Nanobody variants against rubrerythrin

The target is a rubrerythrin diiron-binding domain-containing protein from Eubacteriales.

Target sequence: MDNKKGLVITNRDRVLRAWQNSTELVRDYQAYAHEIDDKELASLFAQYAEDEAFHASKLLELLL

Starting nanobody, numbered sequentially along the chain: QVQLVESGGGLVQAGGSLRLSCAASGFTLGDYIAAWFRRAPGKEREFVAAIEAGYGLTFYTDSVKGRFTISRDHAKNTVSLQMNSLRPEDTAVYYCATLNVETGDVYWGQGTRVTVSA

Predicted starting complex, target first:
Amino acid sequence: MDNKKGLVITNRDRVLRAWQNSTELVRDYQAYAHEIDDKELASLFAQYAEDEAFHASKLLELLL
Amino acid sequence: QVQLVESGGGLVQAGGSLRLSCAASGFTLGDYIAAWFRRAPGKEREFVAAIEAGYGLTFYTDSVKGRFTISRDHAKNTVSLQMNSLRPEDTAVYYCATLNVETGDVYWGQGTRVTVSA
């Protein structure tokens, strides 16, 4: 039994952190895809943003 | 008192549109992730769309991309789901949910029914 007052990291805490990290990546990748002139590189970041958005949505489902 | 109230559900023919709204009271939506989930008859509740706190990044399940748009109105403290090109398989009870990522607090609305006839 975890004691949250004792700063024990729970599985819910891990999911929350992973969700936060994934959403930060989606934001960055979308910005890169919009701003980069190199078509192939911009397309790569657009695809990575979609992949990471999928990860973020699955993590959100676990939190809700 | 914290409350989420959904509205905008109803009966619509395939190809039609509906706009769902979720009004928050007792807290500020801007501090929370807001999401829409749906539960079709005989199925488990599934993710539809979400909008991130702060920056407002949006996420959609594949089956609704290009058809549904989630948006937030900070002044009205609401989140909305614009649903276009509706299909019979979109028939479900739609739930608004919020999550505070710092506290883990989760709030759910009671749902609004959407029926899409062939």

All structures and binding outcomes here are computed predictions, with no experiment behind them.

The first candidate, V101->E in CDR3, is predicted to be strongly favorable for binding. Valine rests against the target's L16 and W19, and glutamate keeps both contacts while adding a hydrogen bond to target Q20. That bond is the likely source of the gain, which comes even though binder K65 loses its salt bridge to target E50. E101 enters the parent sequence, the best design so far, on which each new candidate is built.

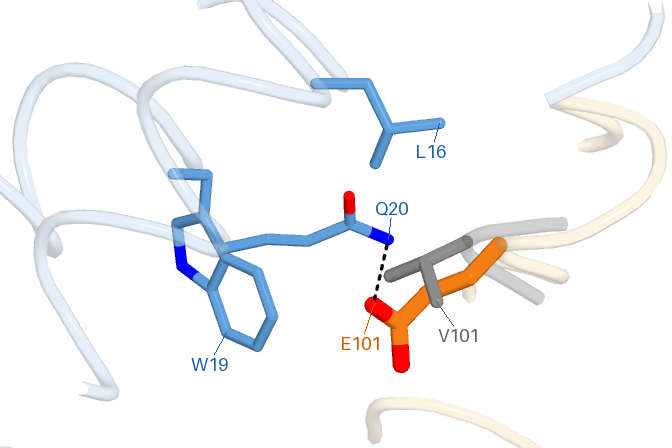
V101->E beside target L16, W19 and Q20, with the old side chain in gray, the new one in orange and target residues in blue. Here and below, any dashes link polar atoms that lie close in one sampled model; the text follows the consensus of the predictions, so the two can differ.

Were the binder to take on G104->Q in CDR3, the expected result would be better binding. Glycine offers only a backbone hydrogen bond to target R12. Glutamine hydrogen-bonds to the target's R12 and D13 and lies against R12 and L16, and the binder's K65 salt bridge returns. A long side chain with an amide tip seems to suit this mix of charged and nonpolar surface. Q104 is carried forward.

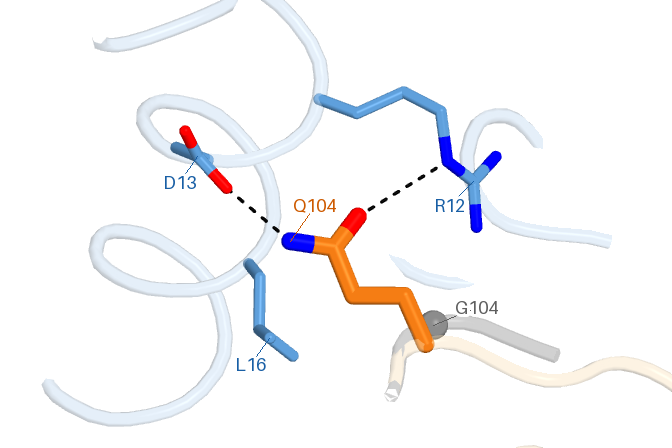
G104->Q with target R12, D13 and L16.

The binder bearing A35->Y in CDR1 falls far below the parent sequence in predicted binding. Alanine only grazes target L64, whereas tyrosine contacts both L60 and L64. However, binder A97 loses target L64 and binder E101 loses target L16, suggesting that the ring makes room for itself at the expense of the wider fit. A35 stays.

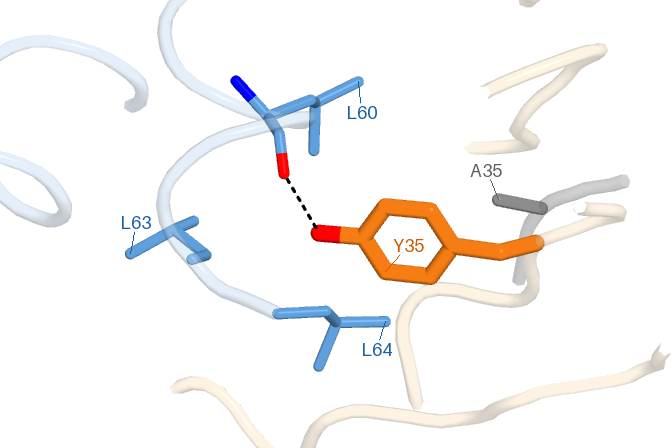
A35->Y with target L60, L63 and L64.

Under V106->I in CDR3, modelled affinity holds steady. Either branched side chain meets target L64, and the extra carbon finds no new partner. The parent sequence keeps V106.

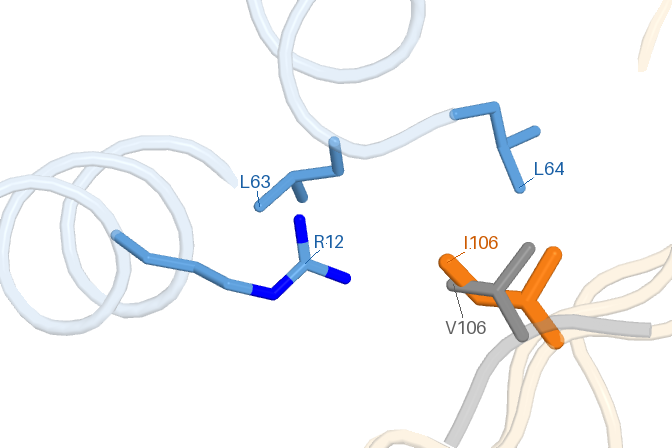
V106->I near target R12, L63 and L64.

I33->V in CDR1 is worth a look, because it leaves predicted binding about where it was. The shorter valine still reaches the target's W19 and L60. Around it, binder F59 gains contact with W19 and binder E101 hydrogen-bonds to that residue, while binder E52 loses touch with it and the binder's K65 salt bridge drops out. These shifts may offset one another, and I33 is retained.

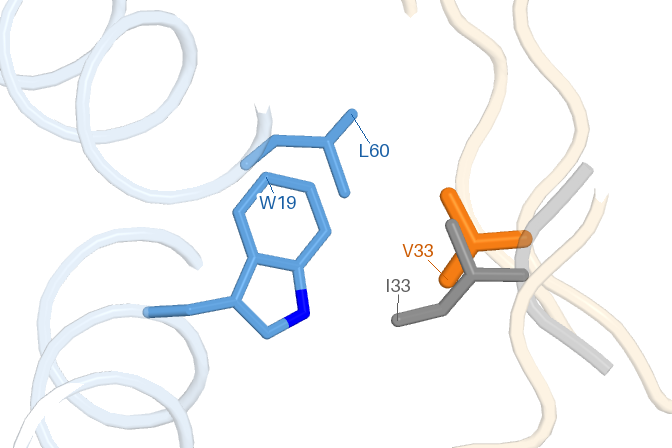
I33->V with target W19 and L60.

The replacement V106->M has no appreciable effect on computed binding. Methionine covers target L64 as valine and isoleucine do, so this position appears tolerant of hydrophobic shape. Binder E52 slips off target W19 and binder Q104 loses its hydrogen bond to target D13, at no evident cost. V106 again stays.

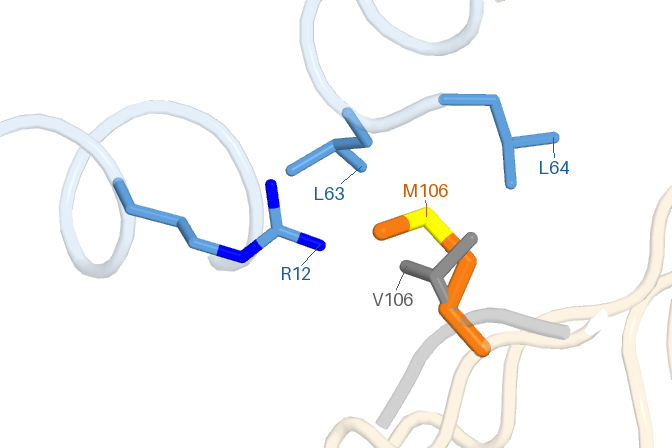
V106->M near target R12, L63 and L64.

If the binder took on L57->W in CDR2, the predicted result would be weaker binding. Leucine sits against the target's T23 and V26. Tryptophan lies farther along the helix, at R27 and Q30, leaving V26 to binder F59. Exchanging a compact, largely nonpolar contact for one with long polar side chains is plausibly a poor trade, and L57 is kept.

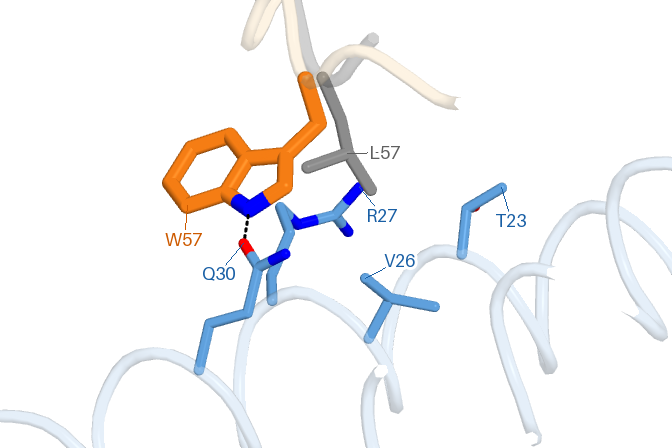
L57->W with target T23, V26, R27 and Q30.

The candidate carrying A97->M in CDR3 is predicted to underperform the parent sequence by a wide margin. Both residues touch target L64, but the neighboring framework contacts change. Binder F37 and F47 lose target E61, and F47 also leaves target S57 and meets L64. The longer side chain probably pushes this face out of position. A new hydrogen bond from binder E52 to target T23 and a contact between binder F59 and target W19 do not compensate, so A97 remains.

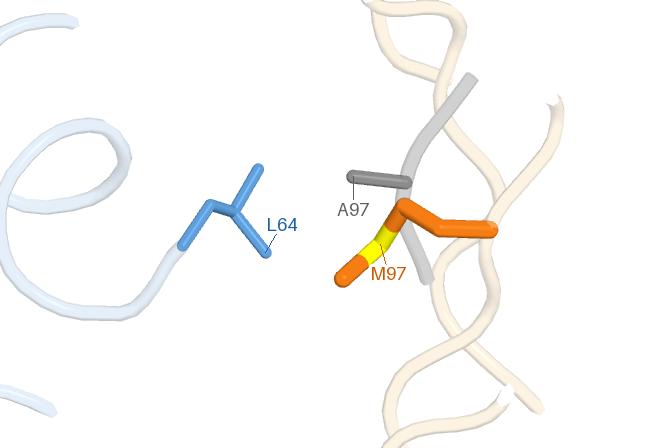
A97->M beside target L64.

With A97->Y, computed affinity drops sharply. Tyrosine also contacts target L64, and the same new contacts appear elsewhere as with methionine. This time binder F37, F47 and F59 lose target E61, S57 and A53, respectively. Similar disruption from a flexible chain and a rigid ring suggests that the site has room only for a small residue. Alanine is kept.

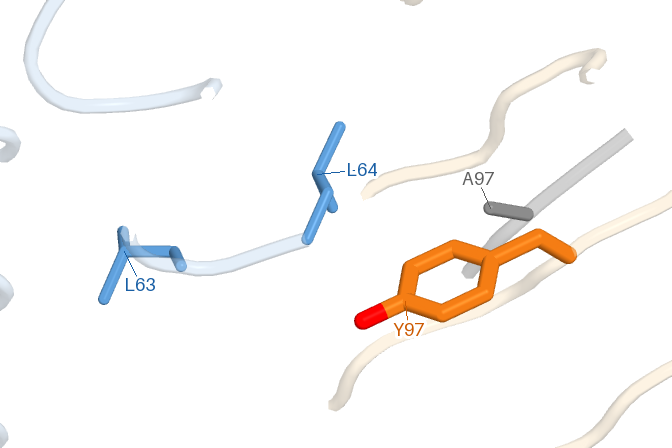
A97->Y beside target L63 and L64.

E101->Y in CDR3 merits attention, because it severely impairs predicted binding. Tyrosine lies against the target's L16, W19 and Q20 but lacks glutamate's hydrogen bond to Q20. Valine also lacks that bond and also fares far worse, which supports the inference that nonpolar contact alone is not enough here. E101 stays in the parent sequence.

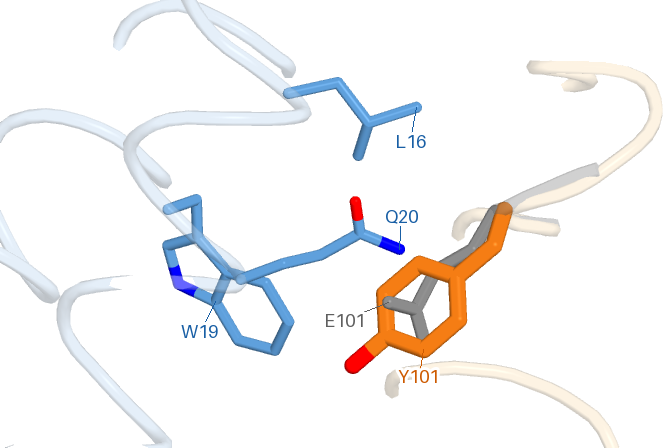
E101->Y with target L16, W19 and Q20.

For E52->Q in CDR2, the predicted effect on binding is neutral. Glutamine preserves the contact with target W19 and adds a hydrogen bond to target T23. Removing the charge and gaining that bond brings no net benefit, so E52 is retained.

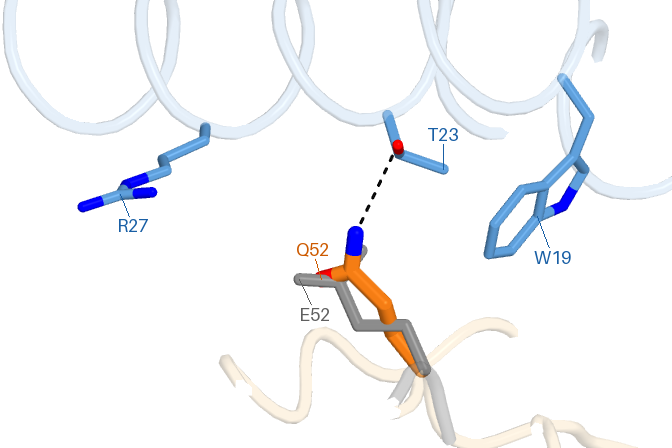
E52->Q with target W19, T23 and R27.

Were the binder to adopt A50->W in CDR2, modelled binding would improve. Alanine scarcely reaches target L60, while tryptophan spans the target's W19, T23, S57 and L60 and hydrogen-bonds to S57. The indole appears to fill an empty space, offering both a broad nonpolar face and a hydrogen-bond donor. Binder F59 shifts from target T23 and A56 to F54, and binder E52 gains a hydrogen bond to T23. W50 joins the parent sequence.

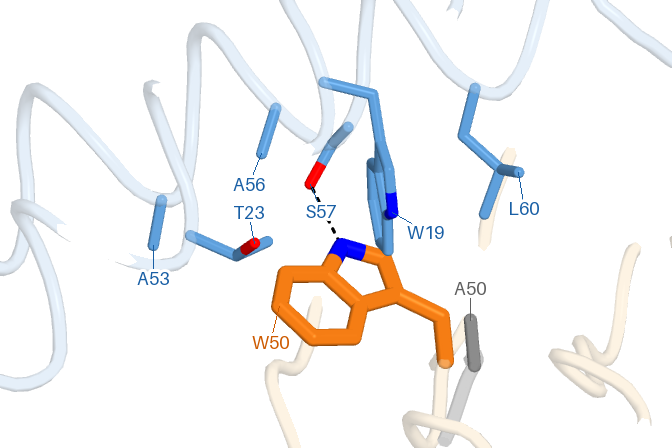
A50->W among target W19, T23, A53, A56, S57 and L60.

The binder bearing L99->F in CDR3 trails the parent sequence in predicted binding. Phenylalanine keeps leucine's contact with target L63 and extends to target L16, but binder Q104 loses its backbone hydrogen bond to target R12. The larger ring may disturb how the loop sits, costing more than the added contact returns. L99 stays.

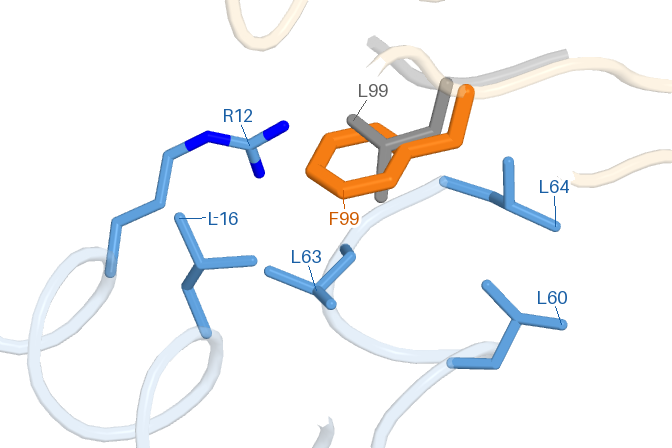
L99->F among target R12, L16, L60, L63 and L64.

Under T98->I in CDR3, expected affinity is essentially unchanged. Neither residue does more than brush target L64, so a more hydrophobic side chain presumably has little to act on. Binder E52 loses its hydrogen bond to target T23 and binder E101 its contact with target L16, without a clear penalty. T98 is kept.

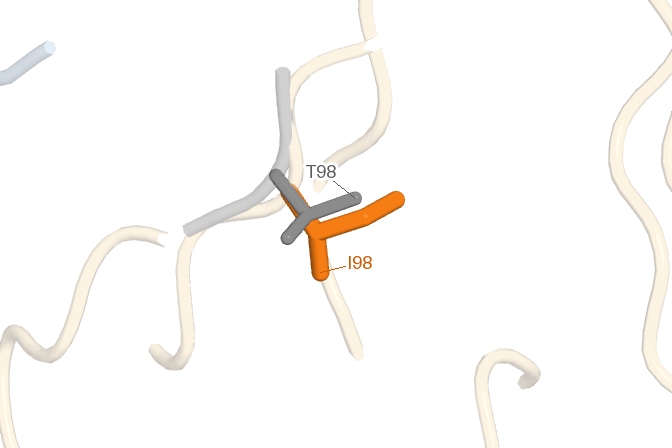
T98->I, with no target residue close enough to be drawn.

I33->T in CDR1 is worth noting, because it hardly moves computed binding. Threonine maintains the contacts with target W19 and L60, and binder E101 now touches and hydrogen-bonds to W19. Isoleucine, valine and threonine all branch at the beta carbon, and that shared shape may be enough here. The parent sequence keeps I33.

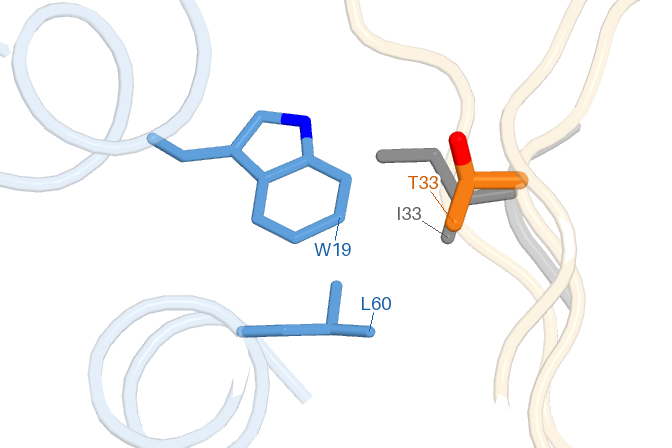
I33->T with target W19 and L60.

The replacement W50->T in CDR2 is predicted to be strongly unfavorable. Threonine holds on to target L60 but gives up W19, T23 and S57, including the hydrogen bond. Binder F59 leaves target F54 for T23, V26 and A56, which does not make up the loss. As with alanine, a small side chain seems to leave this space underfilled, and W50 stays.

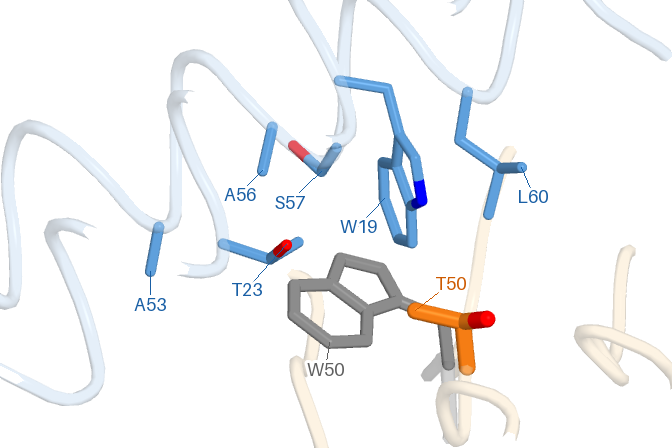
W50->T among target W19, T23, A53, A56, S57 and L60.

The best candidate overall combines A50->W, V101->E and G104->Q. Its interface is modelled with confidence, and its predicted binding is far better than that of the starting nanobody.

Final sequence: QVQLVESGGGLVQAGGSLRLSCAASGFTLGDYIAAWFRRAPGKEREFVAWIEAGYGLTFYTDSVKGRFTISRDHAKNTVSLQMNSLRPEDTAVYYCATLNEETQDVYWGQGTRVTVSA

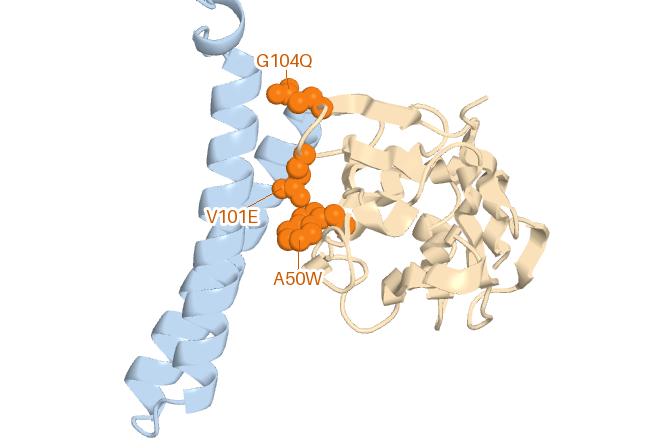
The whole final complex, with the target in pale blue, the binder in pale orange and the side chains that differ from the start as orange spheres.

Against this target, the predictions favor a binder that pairs hydrogen bonding from CDR3 with a large aromatic residue in CDR2. Glutamate at binder position 101 bonds to target Q20, glutamine at 104 engages target R12 and D13, and tryptophan at 50 bridges target W19, T23, S57 and L60. Around these, binder F37, F47, A97, L99, V106 and W108 form a hydrophobic surface against the target's C-terminal stretch from S57 to L64. Binder E52 and K65 add salt bridges to target R27 and E50, though neither bridge is shown to be essential.

The predictions tolerate valine or threonine at binder position 33, glutamine at 52, isoleucine at 98, and isoleucine or methionine at 106, without rewarding any of them. They favor keeping alanine at 35 and 97, where bulk near target L64 is very costly, and leucine over the aromatic residues tried at 57 and 99. They also argue against a small side chain at 50, or one at 101 that gives up the hydrogen bond to target Q20.